# Nanobody substitutions against a Methylogaea oryzae anti-anti-sigma factor

The target, an anti-anti-sigma regulatory factor from Methylogaea oryzae: MGFIGRISKFESADKNTLFVRVHSRFDFRLQREFRAACHVRRYRRYVIDLGGIDCIDSAALGMLMLLYRHAGEDRRAIALIQCGSEVLEILRIARFGQFFEIAGLDAPGERSEDRSLCFAV

The starting binder, a nanobody: QVQLVESGGGLVQAGGSLRLSCAASGFTDPILYVAWYRQAPGKEREWVAAIYIEPGSTKYADSVKGRFTISRDNAKNTVYLQMNSLKPEDTAVYYCYVLSDDSYWGQGTQVTVSA

Predicted structure:
Amino acid sequence: MGFIGRISKFESADKNTLFVRVHSRFDFRLQREFRAACHVRRYRRYVIDLGGIDCIDSAALGMLMLLYRHAGEDRRAIALIQCGSEVLEILRIARFGQFFEIAGLDAPGERSEDRSLCFAV
Amino acid sequence: QVQLVESGGGLVQAGGSLRLSCAASGFTDPILYVAWYRQAPGKEREWVAAIYIEPGSTKYADSVKGRFTISRDNAKNTVYLQMNSLKPEDTAVYYCYVLSDDSYWGQGTQVTVSA
Repeated sequence: MGFIGRISKFESADKNTLFVRVHSRFDFRLQREFRAACHVRRYRRYVIDLGGIDCIDSAALGMLMLLYRHAGEDRRAIALIQCGSEVLEILRIARFGQFFEIAGLDAPGERSEDRSLCFAV
Repeated sequence: QVQLVESGGGLVQAGGSLRLSCAASGFTDPILYVAWYRQAPGKEREWVAAIYIEPGSTKYADSVKGRFTISRDNAKNTVYLQMNSLKPEDTAVYYCYVLSDDSYWGQGTQVTVSA
């Protein structure tokens, strides 16, 4: 079973924003697809919809960091939206708020001790 | 100057309906994505519903599917959340989130659903 149709994308009308939705597990298997979707050219804004994933692994975190560098290392260039609570906690532990705009990251109370991760090594 | 004005909250009995509005003004960059979040006392802020402006597609949390509808009036630059069949567990402060050149949050509007 190969990689097919697990990421969708579209450009804004002015072509300054790339919208990307990950439809399944965000793990190492998406590396080629994610790069092909996001690294072909440089956009002013990237909006990454993570609402369809149930897990995120360390390779996916690395892919996001490579996108951050590709986008010019600007915290406002990349927004992560629709993250579930488990994904948000992983992003909070990784301190990704310093690199990305993350919708919902400033939730009350800290849940730093919940360390459920999806492994796909 | 960017402003987000939320309205439409209030007290309603279980089974009732409310319509929330998020009126956006002062934006110089395109609005890309609008979402409603809610936060009950002592709980984390949670995502409820969203609309992607450029295809117009909508998404809902499982807890509100079939009961809540997000919609948009482009002429007024306003997004609505129609909330039907309200339950006590829907009680929360509801926040409008707008993604444009930056992230913007409204001040919130209280929704209280009595048993």

The site lies on the target's strands and adjoining loops. It includes the nonpolar residues Phe10, Phe19, Val47, Ala79, Ile81 and Ala103, along with the charged Arg21, Arg44, Arg45, Asp49, Arg76 and Glu101. The nanobody meets it with all three CDR loops and part of its framework. Residues are numbered sequentially along each chain, without an antibody numbering scheme.

Every complex described here is a computed model, and every binding outcome is a prediction, not a measurement. Each step alters the working design, the best so far, and is compared with it.

## Step 1: Y33H

Y33H, in CDR1, is predicted to be strongly deleterious. The binder's Tyr33 lies against the target's Ile81 and Gln82, and the smaller, more polar histidine may cover them poorly. The variant has no reliable pose in which to check this, and Tyr33 stays.

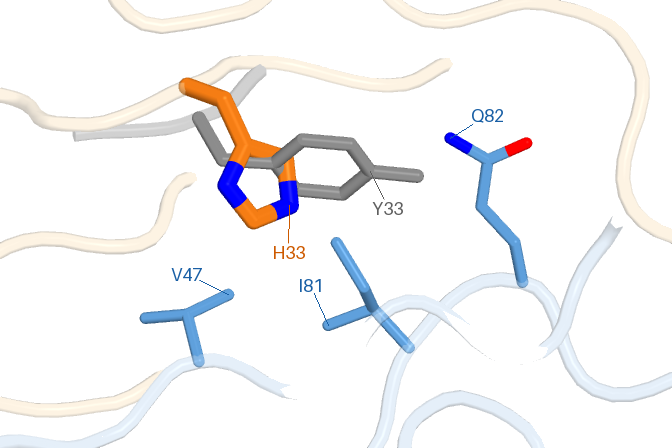
Y33H laid onto the earlier pose near Val47, Ile81 and Gln82, with the old side chain gray, the new one orange and target residues blue. Only one of the repeated predictions is pictured each time, with dashes for its possible hydrogen bonds; only those that persist from model to model count as bonds in the text.

## Step 2: E54K and L99A

With E54K in CDR2 and L99A in CDR3, predicted affinity falls sharply. The binder's Glu54 rests on the target's Ser12 and Ala13 and hydrogen-bonds to the Ala13 backbone, while its Leu99 covers the target's Val47 and Ala79. One substitution reverses a charge and the other removes nonpolar bulk. Either could explain why the model cannot place the variant, and both are dropped.

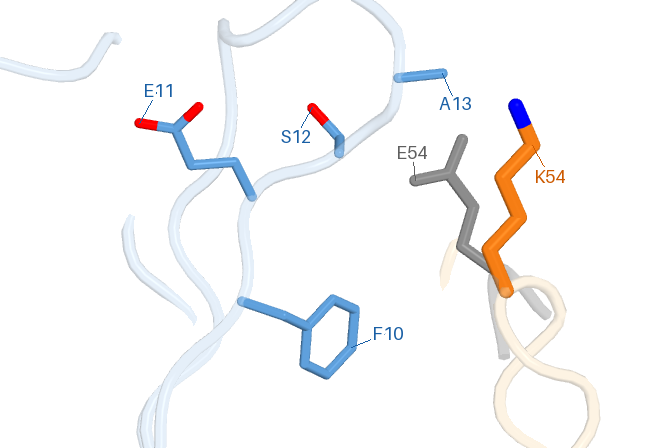
E54K laid onto the earlier pose, with target residues Phe10, Glu11, Ser12 and Ala13.

## Step 3: E54Y

The E54Y variant is expected to be a much weaker binder. Again no dependable pose emerges. A bulky ring is probably a poor replacement for the carboxylate that bonds to the target's Ala13 backbone, and Glu54 is retained.

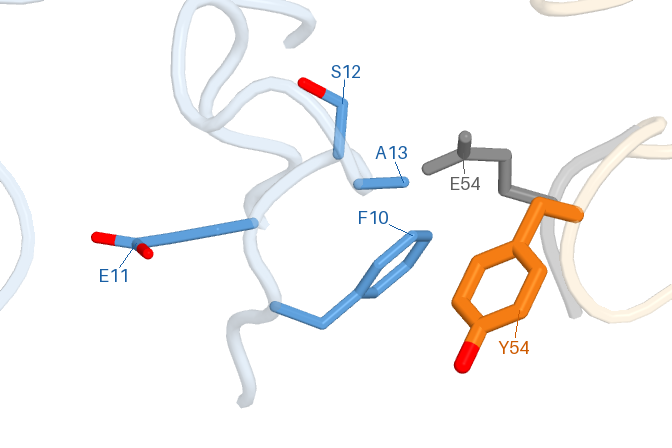
E54Y laid onto the earlier pose, beside the target's Phe10, Glu11, Ser12 and Ala13.

## Step 4: P55E

P55E, in CDR2, is predicted to be beneficial. The binder's Pro55 touches the target's Phe10, whereas glutamate forms a salt bridge with the target's Arg21. Giving that arginine a partner plausibly accounts for the gain. P55E enters the working design.

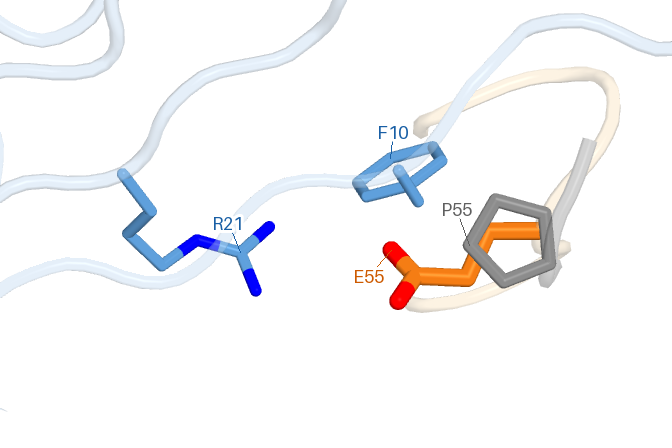
P55E with the target's Phe10 and Arg21.

## Step 5: Y52I and D102S

When Y52I in CDR2 is combined with D102S in CDR3, predicted affinity rises. The binder's Ile52 gives up tyrosine's hydrogen bond to the target's Asp49 and sits against the nonpolar Phe19 and Ile81. Ser102 loses aspartate's salt bridge with the target's Arg76, but also removes a negative charge near the target's Glu101.

The pose shifts, bringing the binder's Glu55 onto Phe10 and its Lys59 into a hydrogen bond with the Gly51 backbone, while some framework contacts lapse. Better nonpolar fit and less repulsion could each contribute, so neither substitution can take the credit. Both are carried forward.

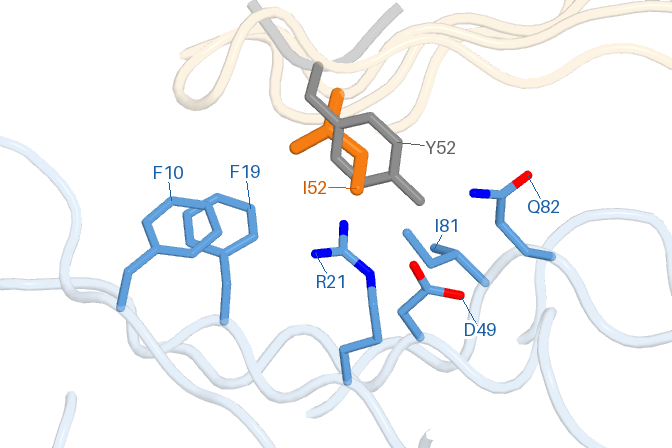
Y52I among the target's Phe10, Phe19, Arg21, Asp49, Ile81 and Gln82.

## Step 6: L99I

L99I makes the nanobody less likely to bind, by the model. Its Leu99 contacts the target's Ala79, but isoleucine meets Val47 instead, and the pose moves. The binder's Ile52 loses Ile81 and its Lys59 loses the bond to Gly51, although the framework gains contacts. Branching next to the backbone may suit this spot less well than leucine's shape. Leu99 stays.

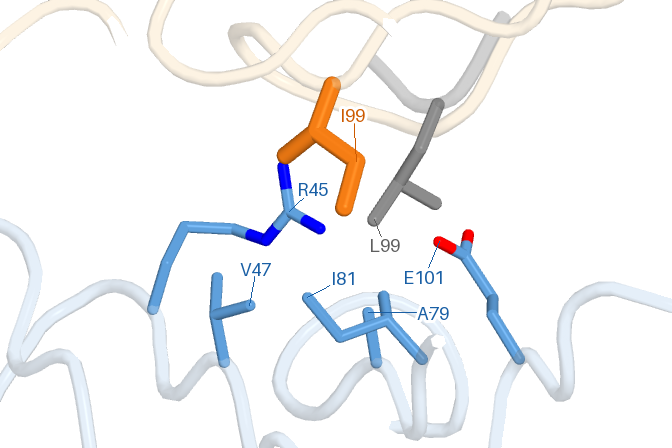
L99I with target residues Arg45, Val47, Ala79, Ile81 and Glu101.

## Step 7: E55Q and Y97M

Together, E55Q and the CDR3 substitution Y97M are predicted to be harmful. The binder's Gln55 still touches the target's Phe10 but, being uncharged, forms no salt bridge with Arg21. Met97 contacts the target's Ala103 as tyrosine does. The lost bridge is the most visible difference, though removing the aromatic ring may also matter. Neither is kept.

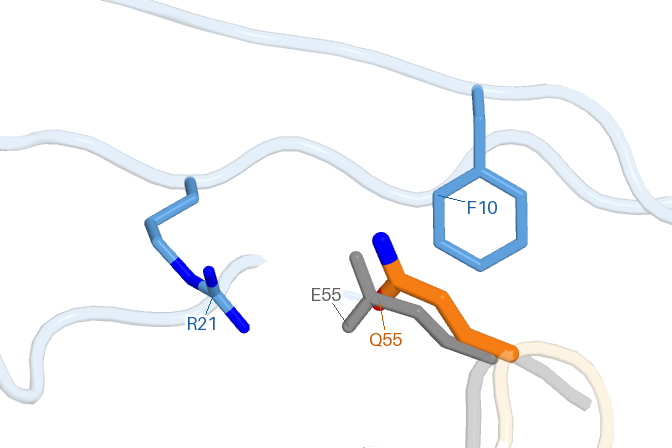
E55Q beside the target's Phe10 and Arg21.

## Step 8: L99G and S100W

The variant carrying L99G and S100W is expected to be a far weaker binder, and the model finds no convincing placement for it. Glycine removes the side chain that meets the target's Ala79. Tryptophan adds bulk where the binder's Ser100 backbone bonds to the target's Arg45. Either might disturb CDR3, and both are discarded.

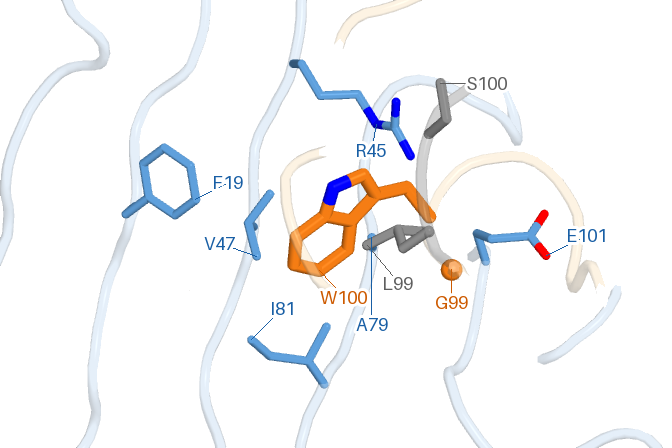
L99G and S100W laid onto the earlier pose, with the target's Phe19, Arg45, Val47, Ala79, Ile81 and Glu101.

## Step 9: S102H

S102H is predicted to be neutral. The binder's Ser102 only grazes the target's Arg76 and Glu101, while histidine leans on Arg76 and hydrogen-bonds to it. The added contact brings no evident return, perhaps because water competes well for this arginine. The working design keeps serine.

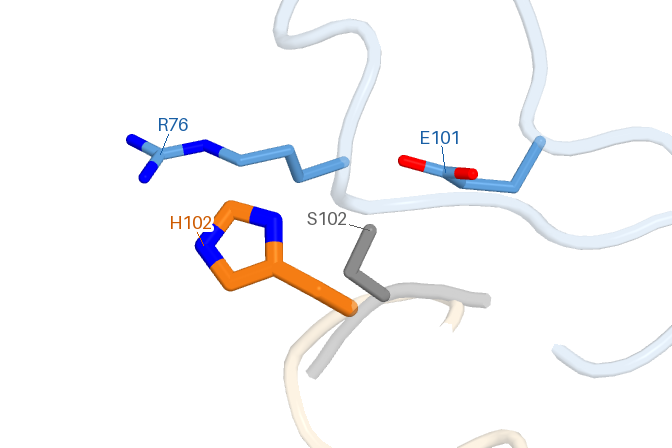
S102H near the target's Arg76 and Glu101.

## Step 10: L99V

With L99V, predicted affinity falls steeply. The shorter valine hardly reaches the target's Ala79, the pose shifts, and the binder's Tyr37 no longer lies against the target's Gly104. This single substitution suggests that leucine's reach matters, and Leu99 remains.

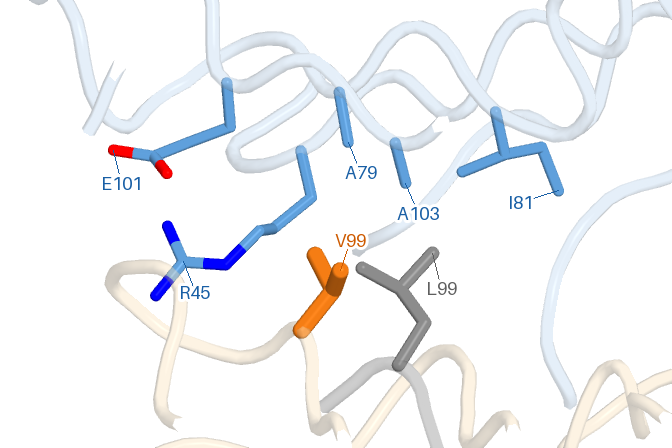
L99V with the target's Arg45, Ala79, Ile81, Glu101 and Ala103.

## Step 11: S103A

S103A, in CDR3, is predicted to be helpful. The binder's Ser103 hydrogen-bonds to the target's Glu101, and alanine simply rests against that residue. The binder's Tyr97 now bonds to Glu101 instead, and its Asp101 gains a backbone hydrogen bond to the target's Arg45. A few contacts lapse elsewhere, including the bond from the binder's Tyr33 to Gln82. Removing the hydroxyl may let CDR3 settle into a better arrangement. S103A joins the working design.

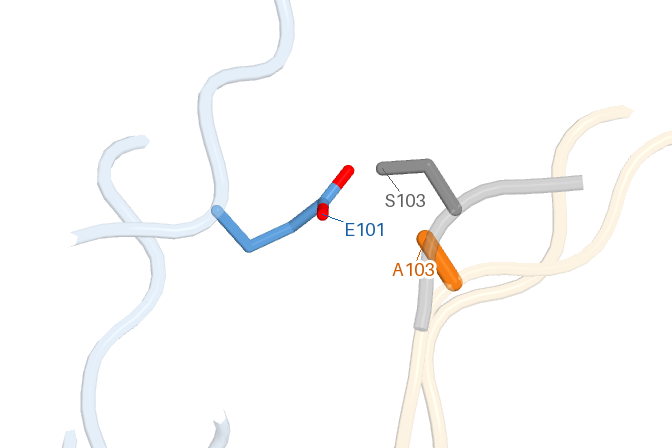
S103A beside the target's Glu101.

## Step 12: L99I

In the updated working design, L99I is predicted to be deleterious. This time isoleucine keeps the contact with the target's Ala79. However, the binder's Asp101 loses its backbone bond to Arg45, and its Glu54 no longer rests on Ala13. The cost seems to arise through small changes elsewhere in the interface, and leucine is kept.

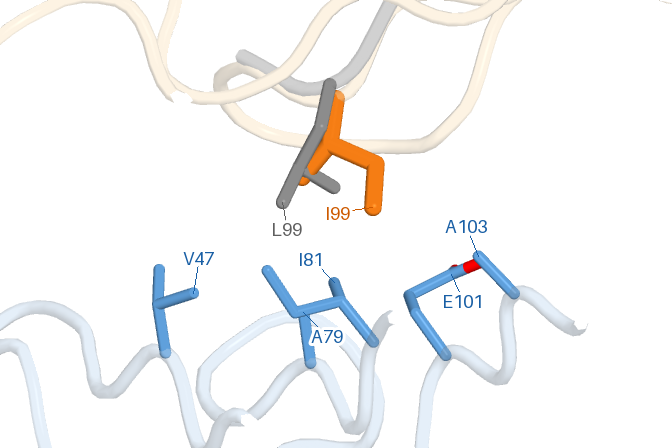
L99I with target residues Val47, Ala79, Ile81, Glu101 and Ala103.

## Step 13: I52F

I52F is expected to give a weaker binder. Phenylalanine meets the same target residues as isoleucine, Phe19 and Ile81, but the pose shifts, perhaps to accommodate the ring. The binder's Tyr37 loses its bond to the Gly104 backbone, its Trp47 leaves Leu105, and its Lys59 approaches the like-charged Arg21. Ile52 stays.

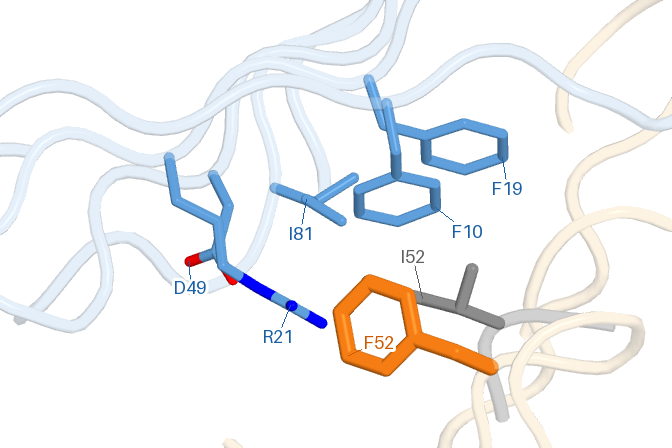
I52F among the target's Phe10, Phe19, Arg21, Asp49 and Ile81.

## Step 14: D29E

D29E, in CDR1, leaves predicted affinity essentially unchanged. Aspartate and glutamate both form a salt bridge with the target's Arg44, whose flexible side chain can presumably accommodate either length. Asp29 is retained.

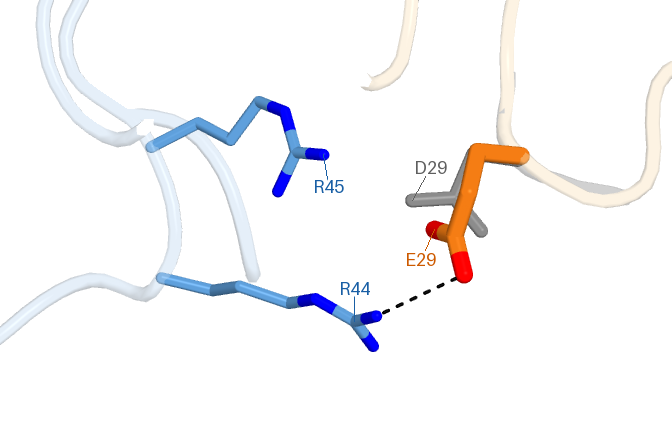
D29E near the target's Arg44 and Arg45.

## Step 15: I52F and L99I

Made together, I52F and L99I are predicted to be harmless, although the model disfavors each alone. In a shifted pose, the binder's Phe52 reaches the target's Phe10 and Gln82 as well as Phe19 and Ile81, and its Ile99 meets Val47 instead of Ala79. The binder's Tyr33 and Tyr37 gain hydrogen bonds to Gln82, while its Asp29 loses the bridge to Arg44.

The pair appears to support an alternative fit, so the separate effects do not simply add. With no predicted gain, it is not adopted.

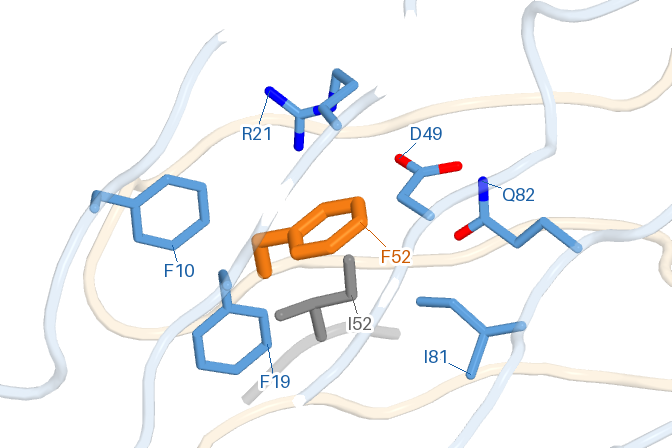
I52F with the target's Phe10, Phe19, Arg21, Asp49, Ile81 and Gln82.

## Step 16: E55P

The reversion E55P is less likely to bind, by the model. Proline keeps the contact with the target's Phe10 but cannot pair with Arg21, and the binder's Asp101 loses its backbone bond to Arg45. This agrees with step 4, and Glu55 stays.

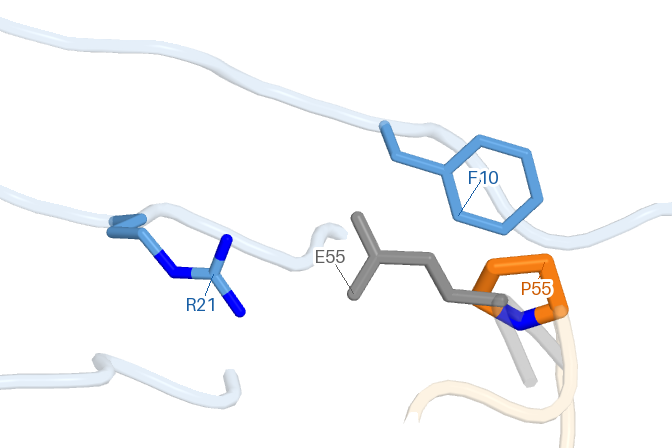
E55P beside the target's Phe10 and Arg21.

## Step 17: E54M

Predicted affinity falls with E54M. Methionine spreads across the target's Glu11, Ser12, Thr17 and Phe19, but gives up the hydrogen bond to the Ala13 backbone. The binder's Leu32 also loses Phe19, and its Lys59 nears the positive Arg21. Broader contact apparently does not make up for the specific polar bond, so Glu54 is kept.

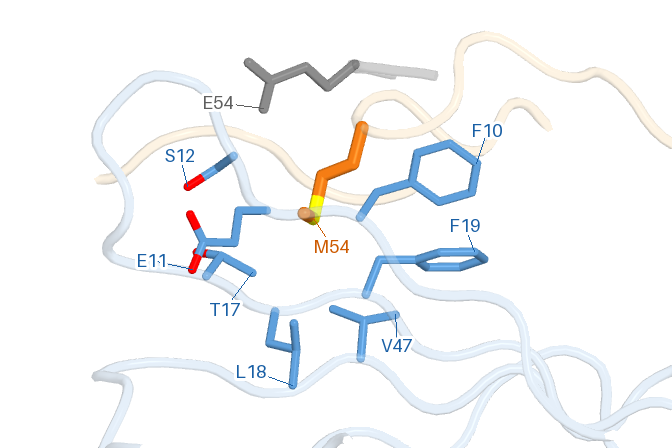
E54M with target residues Phe10, Glu11, Ser12, Thr17, Leu18, Phe19 and Val47.

## Step 18: D29E and Y97N

D29E with Y97N is predicted to be severely harmful. The binder's Tyr97 bonds to the target's Glu101 and covers Ala103, whereas the shorter asparagine does neither and bonds to the Gly104 backbone. The pose shifts, the binder's Trp47 leaves Leu105, and its Glu29 has no stable partner. Because D29E alone is neutral in the model, Y97N is the likelier cause. Both are dropped.

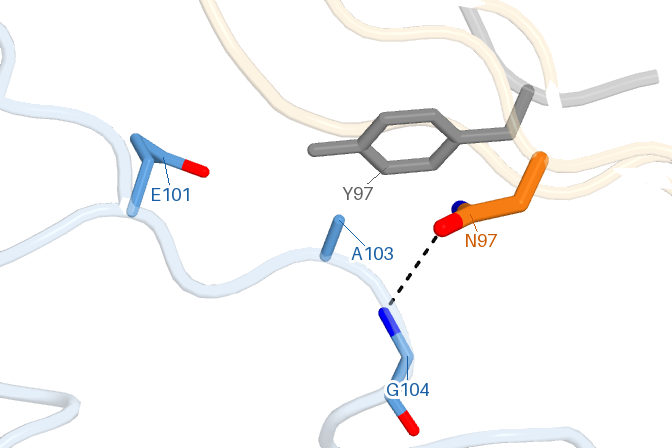
Y97N near the target's Glu101, Ala103 and Gly104.

## Step 19: E55L

E55L is expected to bind about as well as the working design. Leucine keeps the contact with the target's Phe10 and loses the salt bridge, but the binder's Ser57 now hydrogen-bonds to Arg21. The bridge therefore seems replaceable, possibly because the arginine finds another partner. Glu55 is retained.

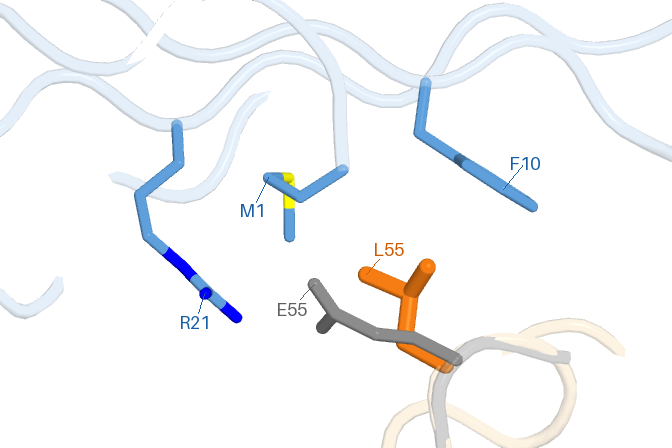
E55L with the target's Met1, Phe10 and Arg21.

## The final design

The best design overall is the one from step 11, carrying Y52I, P55E, D102S and S103A: QVQLVESGGGLVQAGGSLRLSCAASGFTDPILYVAWYRQAPGKEREWVAAIIIEEGSTKYADSVKGRFTISRDNAKNTVYLQMNSLKPEDTAVYYCYVLSDSAYWGQGTQVTVSA

It is expected to be a much stronger binder than the starting nanobody, and its interface is modeled with confidence.

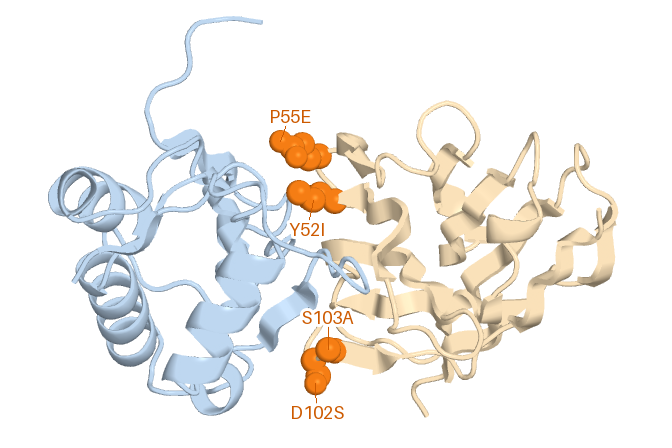
The final complex, with the target pale blue, the binder pale orange and the side chains that differ from the start as orange spheres.

## What the target wants from a binder

The predictions favor well-fitted nonpolar side chains over the target's strands. These are leucine at binder position 99 against Ala79, isoleucine at 52 against Phe19 and Ile81, and tyrosine at 33 against Ile81 and Gln82. Tyrosine also appears to suit position 97, where it covers the target's Ala103 and bonds to Glu101. The binder's Leu32, Tyr37, Trp47 and Lys59 also contact the target but remain untested.

Around this center, the predictions favor glutamate at binder position 54 for the Ala13 backbone, and a partner for the target's Arg21, supplied by Glu55 or, alongside Leu55, by Ser57. Alanine is preferred to serine at 103. Position 29 accepts either acid opposite the target's Arg44, and position 102 accepts serine or histidine.

The changes to avoid, by the model, are shortening Leu99, placing histidine at 33, tyrosine or methionine at 54 or proline at 55, and probably asparagine at 97. I52F and L99I are tolerated only as a pair. Extra contacts alone do not reliably raise predicted affinity, and each substitution is best judged by its effect on the whole interface.